# A minibinder against a B3 family protein from Striga asiatica

A proline stood at the centre of the modelled binding site on the target, a B3 family transcription factor from Striga asiatica. Its ring projected from a loop and met side chains from the first two strands of a 65-residue minibinder. Beside it, the binder's first strand paired with a target strand, while the binder's helix lay against the target's N-terminal segment and the helix that followed. All structures and outcomes described here were computed, and experiments might show different effects on binding.

Target sequence: MPIFRDVKTYLYRYFLMANTFDPFVTIITDARSPTLVLPESIYHQYTNHVTINCTIVTREHRTYEVWLVKVVDRLQFDDGWEYFVRAEDIRGGYILFFERQSLYEFVVKVFTCNFVERPPQYRFFVEMKKTHVERARLAIPMSFWREHIEDQIHDTSRAILMCKGRRYNVPIIQGHGKALMEHGDCREFMDRSGIVEDSTCVFTLIGYECVVFKVKLLDA

Starting binder sequence: MKKVILQAFALKYDEEKNERFLELVYKEGGKYKSAIKSFPASKDEEKNLDKALDIIEDFLKEKNQ

Predicted structure:
Amino acid sequence: MPIFRDVKTYLYRYFLMANTFDPFVTIITDARSPTLVLPESIYHQYTNHVTINCTIVTREHRTYEVWLVKVVDRLQFDDGWEYFVRAEDIRGGYILFFERQSLYEFVVKVFTCNFVERPPQYRFFVEMKKTHVERARLAIPMSFWREHIEDQIHDTSRAILMCKGRRYNVPIIQGHGKALMEHGDCREFMDRSGIVEDSTCVFTLIGYECVVFKVKLLDA
Amino acid sequence: MKKVILQAFALKYDEEKNERFLELVYKEGGKYKSAIKSFPASKDEEKNLDKALDIIEDFLKEKNQ
């Protein structure tokens, strides 16, 4: 299988750098699976607990709660795994490298099906409140704005929101230490995308000349 | 109908035996299975990784003919 020869250079880089803890590699063969089976050999360090609260951490420092579960003769990421896959847009054929920073913290590196490490993904989450939906208004987190938008993108007067195959043009209103998306197509964005109270949306920055977000609903 | 699909692997070190342990997790006929392979540890970690990858390739080739 030539696939492992093509991955070899990446394995050297990450495997050697993670000598403090034994890393492991997973291949995503079914992105719809609610679980991910792991090498059982890592289990001995968890003192025979059968359900263990852990965190997956991305290169960009996003964190995801996940439950590590020991069933009869296998170890798997269970509750929380499917949410991570959806939020991080993990697809079939991807390869994931896991390093442990502690017993409960798993740092993940994501490689696409052509064995290239995926470039940094800048994302933020919005848990929609009643007021978001009623007013058709939501804020870009100011830390995200300052770090990835304010000095990095030429035109910050508006955002294009891409969701479920449609584009929505919304103004960005800056003031009082906030960057708000409101007016324009924002009502249409909420309505046509099926966004309601308690919807969770992930916004991924994909624009260089102007603010463009890919938006995905993470509802179960 | 047997096809073997690799799902995961880990390479561990046993200090007492000075050996590397390679665990393979694979799917065969819709069921998850694992295999353990061991080899003497080299001080050169690149050689350990090369050996592990060779073992994986040989294992999959043997299983899938």

Each trial made one replacement in the incumbent, the best binder design up to that point, and was judged against it. The starting design was the first incumbent.

## The charged side of the helix

In trial 1, Asp54Asn left the binder about as likely to bind, by the model. Asp54, on the binder helix, had formed a salt bridge with target Arg5, whereas the neutral amide found no lasting partner. Binder Leu60 also lost touch with target Met1. Neither contact appeared essential, and the starting design was retained.

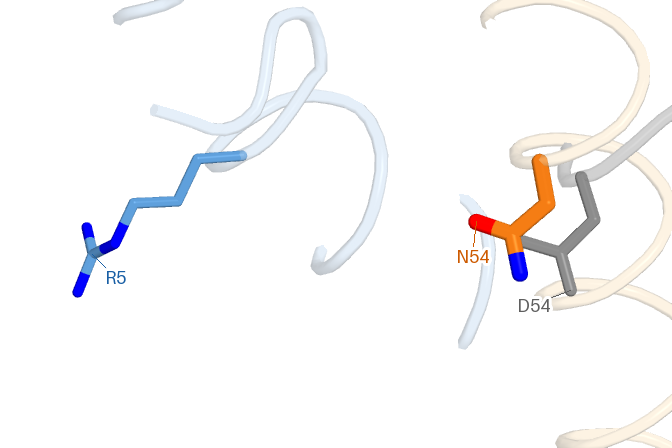
Asp54Asn beside target Arg5, with the old side chain in gray, the new one in orange and the target residue in blue. Only one of the repeated predictions is pictured each time, with dashes for its possible hydrogen bonds; the description keeps to bonds found in a majority of the models.

Trial 2, Asp50Tyr, made binding much less likely in the model. One helical turn from position 54, Asp50 had rested against target Lys8, formed a salt bridge with it and hydrogen-bonded to target Tyr12. The variant could not be placed reliably on the target and was dropped. Loss of the charge, the bulk of the ring, or both may have been responsible.

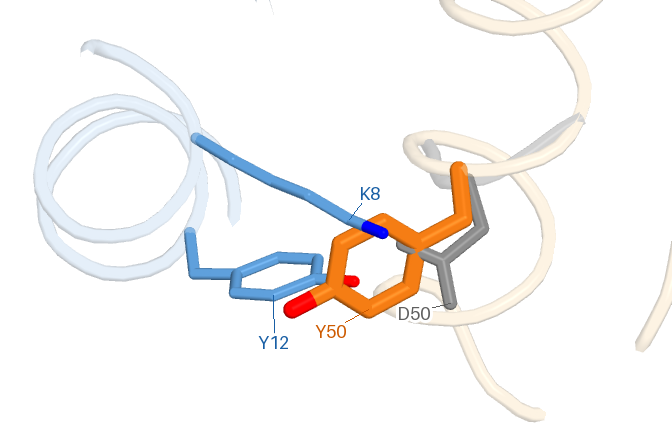
Asp50Tyr, with the variant laid onto the earlier design's pose, near target Lys8 and Tyr12.

## The pairing strand

With Ala8Ile in trial 3, the model judged the binder far less likely to bind. Ala8, in the first strand, had fitted against target Thr26 and Pro39. Isoleucine kept Pro39 but met target Phe24 and Leu38 in place of Thr26. Further along, binder Ala10 left Pro39, Lys12 lost its hydrogen bonds to target Ser41 and His44, and binder Glu23 came close to the like charge of target Glu40. New contacts from binder Phe9 to target Phe15 and binder Ser34 to Glu40 did not compensate. The larger side chain probably shifted a closely fitted sheet.

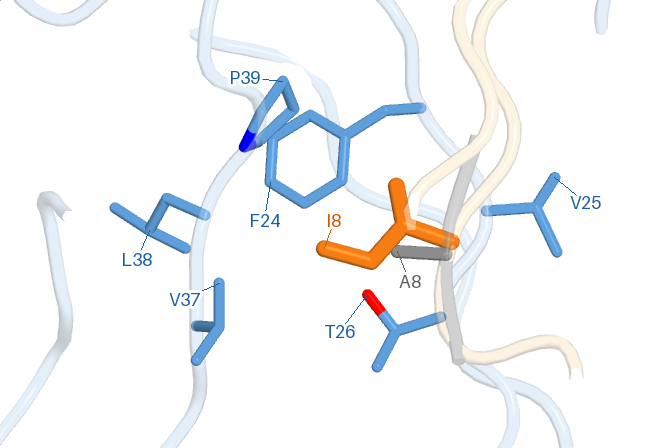
Ala8Ile among target Phe24, Thr26, Leu38 and Pro39.

Lys12Pro, in trial 4, made little difference to the predicted likelihood of binding. The lysine had touched target Asp22 and Ser41 and hydrogen-bonded to His44 and the Ser41 backbone. Proline kept only the Asp22 contact. Those hydrogen bonds therefore seemed dispensable, and proline, usually disruptive in a strand, may have been tolerated because it lay beyond the segment paired with the target. The incumbent stayed.

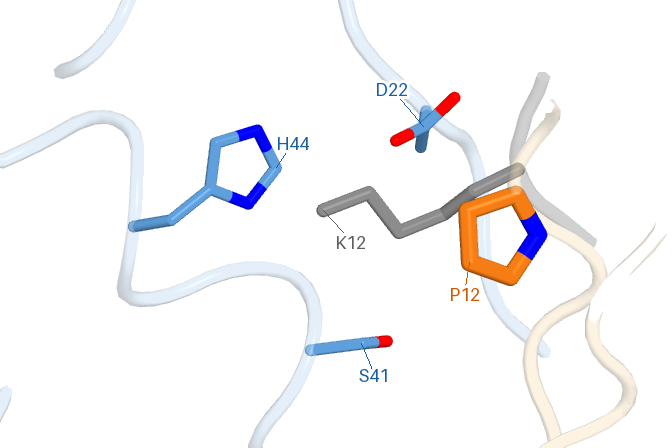
Lys12Pro with target Asp22, Ser41 and His44.

Trial 5 introduced Leu11Glu, and binding became much less likely by the model. Binder Leu11 had lain against Phe15 of the target helix, a ring that glutamate only grazed. A carboxylate is costly to withdraw from water and gains little from an aromatic face, which plausibly explained the loss.

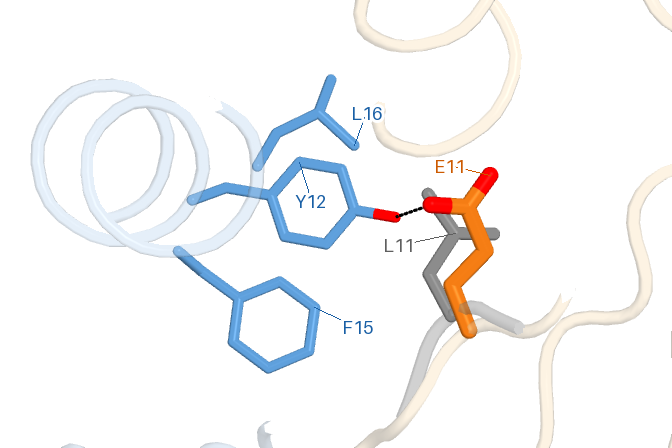
Leu11Glu facing target Tyr12, Phe15 and Leu16.

The Phe9Ser variant of trial 6 was predicted to be far less likely to bind. Binder Phe9 had hydrogen-bonded through its backbone to target Val25 while packing against that residue and target Leu11. With serine, no dependable arrangement of the complex emerged. Serine could in principle make the same backbone bond, so the missing hydrophobic ring was the likelier cause.

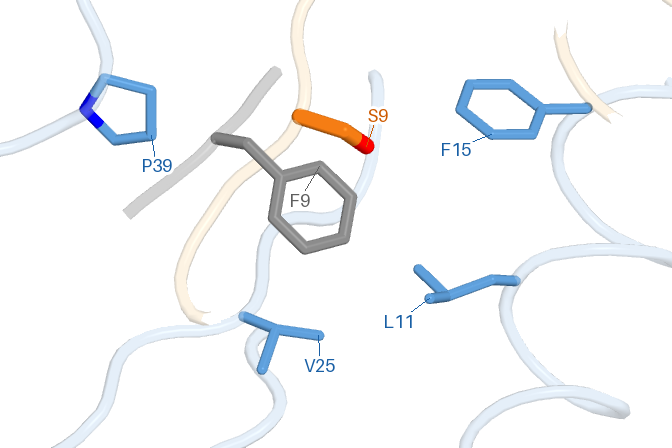
Phe9Ser with target Leu11, Phe15, Val25 and Pro39.

## Across the helix and the sheet

Trial 7 placed Asp54Glu on the helix, with no appreciable change in the modelled chance of binding. Although glutamate preserved the charge, it did not preserve the salt bridge to target Arg5. Elsewhere, binder Phe9 gained target Phe15 and binder Leu60 lost target Met1. Together with the asparagine variant, this suggested that the bridge contributed little, as is common for ion pairs exposed to water. Asp54 was kept.

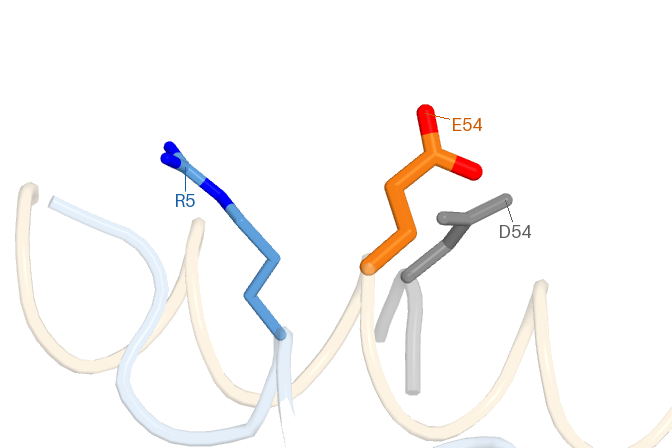
Asp54Glu beside target Arg5.

In trial 8, Val25Trp left the design much less likely to bind, according to the model. Binder Val25, on the second strand, had sat against target Pro39, and the tryptophan variant had no well-defined position on the target. An indole was probably too large for the space between the sheet and the proline loop.

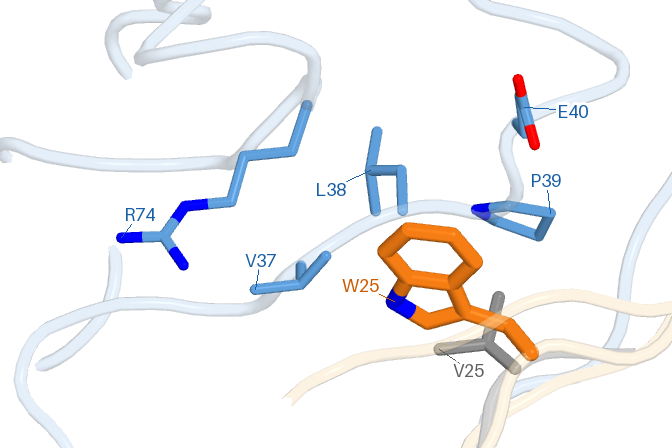
Val25Trp near target Val37, Leu38, Pro39, Glu40 and Arg74.

Predicted binding was also far less likely after Leu6Asn in trial 9. Leu6, in the binder's first strand, had spanned target Phe4 and Ile27, linking the N-terminal segment with the target strand. The model could not settle on a complex for the variant. Asparagine is close to leucine in size but polar and less suited to strands, so the position appeared to need hydrophobic character.

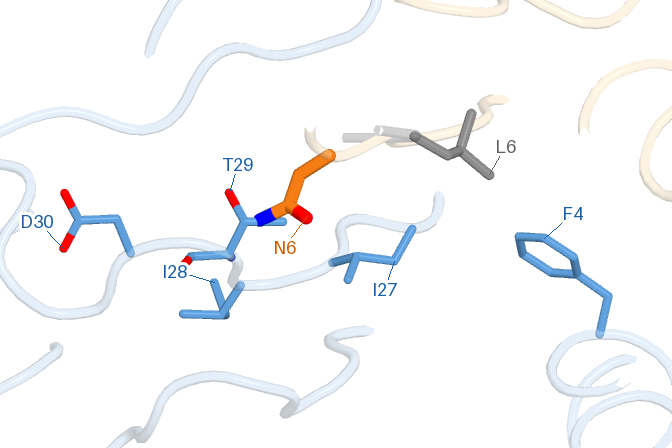
Leu6Asn, with the variant superposed on the earlier design's pose, near target Phe4, Ile27 and Thr29.

Trial 10, Gln7Tyr, gave a binder that the model rated much less likely to bind. Gln7 had paired its backbone with target Ile27 and had both touched and hydrogen-bonded to target Thr29. No trustworthy placement was found with tyrosine, so its contacts could not explain the result. Crowding of the paired strands by a rigid ring was one possibility.

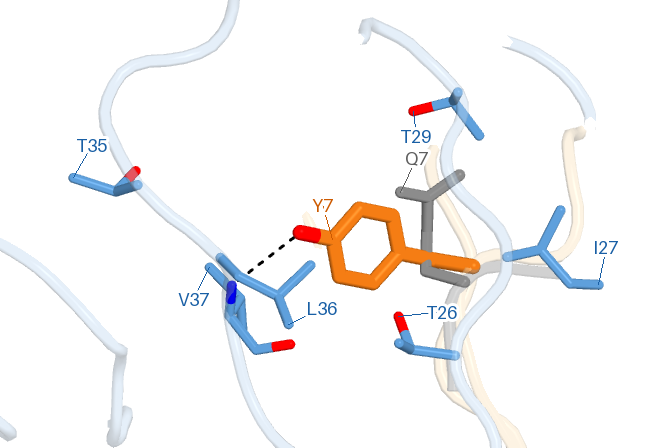
Gln7Tyr with target Thr26, Ile27, Thr29 and Val37.

Phe9Met followed in trial 11 and sharply lowered the computed likelihood of binding. Where phenylalanine had rested on target Leu11 and Val25, methionine, like serine, yielded no convincing complex. Hydrophobicity alone thus seemed insufficient, and the site may have depended on the breadth and rigidity of the ring.

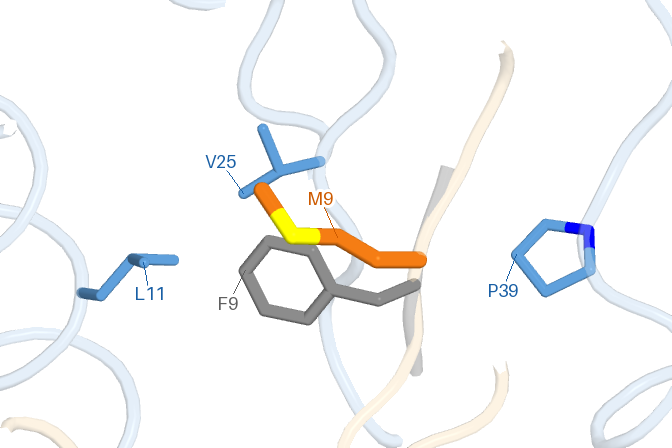
Phe9Met with target Leu11, Val25 and Pro39.

By the model, Val25Tyr in trial 12 made binding far less likely. The valine's contact with target Pro39 again gave way to an uncertain placement of the whole binder. Tyrosine and tryptophan having fared alike, limited room was the simplest inference.

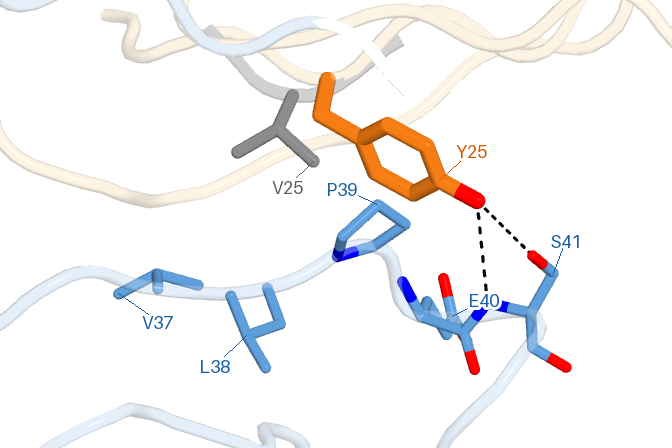
Val25Tyr alongside the target segment from Val37 to Ser41.

## The rim and the helix face

Trial 13, Arg20Asn, left the binder neither more nor less likely to bind in the model. Neither side chain at this second-strand position made a persistent contact with the target. Binder Lys12 lost its hydrogen bond to the backbone of target Ser41, an interaction that had already looked dispensable in trial 4. The replacement was not adopted.

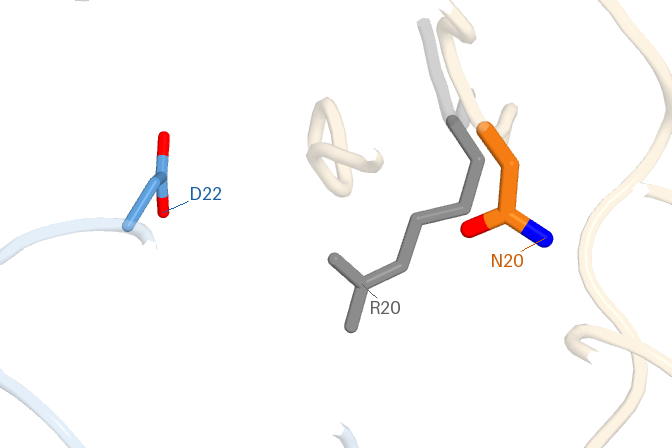
Arg20Asn shown with target Asp22.

After Glu46Phe in trial 14, the predicted chance of binding was about the same. Glu46, on the binder helix, had leaned on target Tyr12, and phenylalanine reached both Tyr12 and Leu16. The contacts did not explain why broader hydrophobic packing brought no benefit, and Glu46 remained.

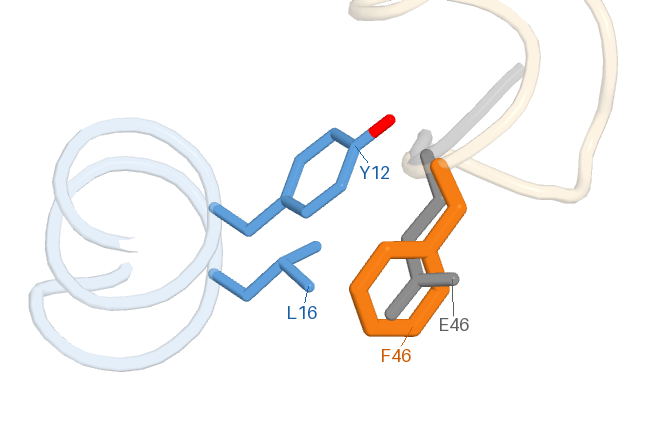
Glu46Phe against target Tyr12 and Leu16.

The model found the Ile5Val variant of trial 15 roughly as likely to bind as the incumbent. Ile5, early in the first strand, had packed against target Thr29, which the shorter valine scarcely reached. Binder Leu60 again parted from target Met1. Valine retained the branching that suits a strand, and the lost packing was apparently minor. The incumbent was unchanged.

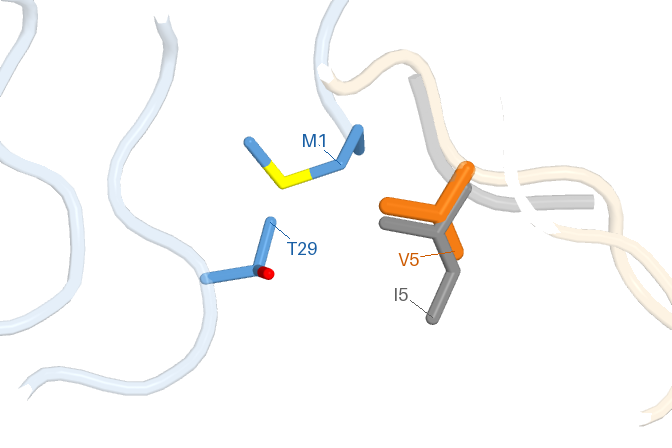
Ile5Val with target Met1 and Thr29.

In trial 16, Asp50Val made the binder much less likely to bind, by the model. Valine could reproduce neither the salt bridge to target Lys8 nor the hydrogen bond to Tyr12, and the variant had no reliable docked position. Since a small aliphatic residue and a large aromatic one both did poorly, the loss of the carboxylate was the likely common cause. The starting design was still the incumbent.

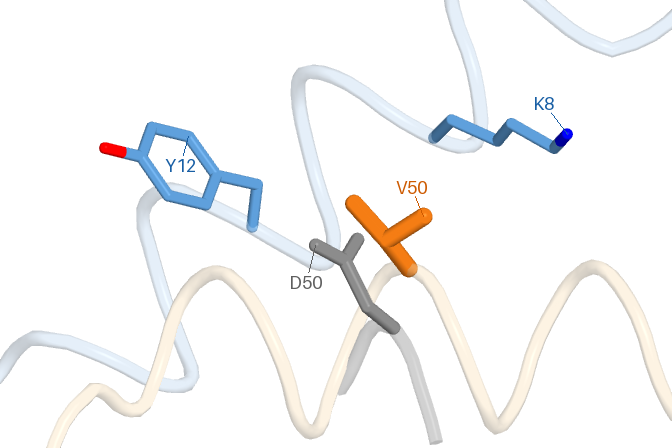
Asp50Val near target Lys8 and Tyr12.

## Side chains along the strand junction

Trial 17 introduced Gln7Leu, which the model rated more likely to bind. Leucine kept the backbone hydrogen bond with target Ile27 and the packing against Thr29, but gave up the hydrogen bond to Thr29. Binder Tyr32 gained a contact with target Arg74, while binder Leu6, Lys12 and Leu60 lost their links to target Phe4, His44 and Met1, respectively.

The Thr29 hydrogen bond was evidently not required, which pointed to size or shape as the trouble with tyrosine in trial 10. A medium-sized aliphatic side chain may have suited the threonine's methyl group, although the mixed contact changes did not establish this. The Gln7Leu design became the incumbent.

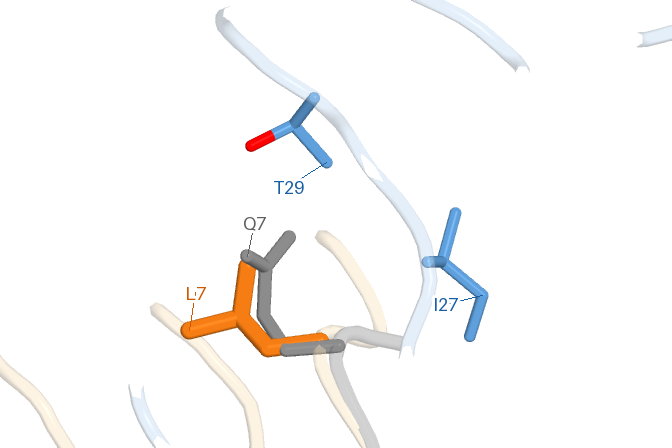
Gln7Leu beside target Ile27 and Thr29.

In trial 18, Ala10Ile was added to the design carrying Leu7, and predicted binding became more likely again. In that incumbent, Ala10 had touched target Phe24 and Pro39. Isoleucine held both and extended to target Asp22. Binder Phe9 gained target Phe15, and binder Glu23 stopped packing against target Ser41 while still hydrogen-bonding to it. Isoleucine probably filled spare room here, in contrast to position 8 on the same face of the strand, and its preference for strands may also have helped. The replacement was kept.

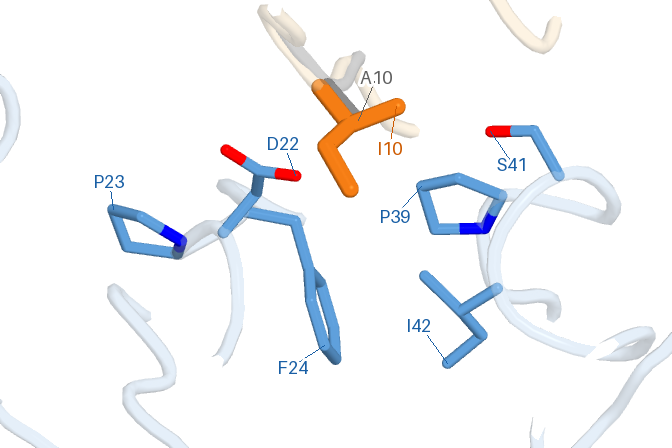
Ala10Ile among target Asp22, Phe24, Pro39 and Ser41.

## The interface as a whole

The best design overall was Gln7Leu/Ala10Ile. By the model it was more likely to bind than the starting design, and its interface was predicted with confidence.

Final binder sequence: MKKVILLAFILKYDEEKNERFLELVYKEGGKYKSAIKSFPASKDEEKNLDKALDIIEDFLKEKNQ

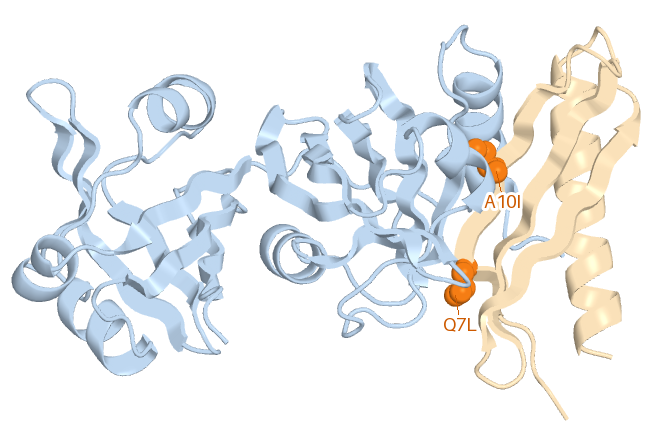
The final complex, with the target in pale blue, the binder in pale orange and the Gln7Leu/Ala10Ile side chains as orange spheres.

The predictions favored a binder strand paired through positions 7 and 9 with the backbone of target Ile27 and Val25, carrying nonpolar side chains sized to each site. These were leucine at 6 against target Phe4 and Ile27, leucine at 7 against Thr29, alanine at 8 against Thr26 and Pro39, phenylalanine at 9 against Phe15 and Val25, and isoleucine at 10 against Phe24 and Pro39. Leucine was strongly preferred to glutamate at 11, although it was not among the final design's steady contacts. Beyond that strand, the model favored a compact valine at binder position 25 over target Pro39 and an aspartate at 50 opposite target Lys8.

Binder positions 5, 12, 20, 46 and 54 tolerated the replacements tried but gained nothing from them. The changes to avoid, by these predictions, were added bulk at 8, large aromatic rings at 7 or 25, polar or charged side chains at 6 or 11, and removal of either the ring at 9 or the carboxylate at 50.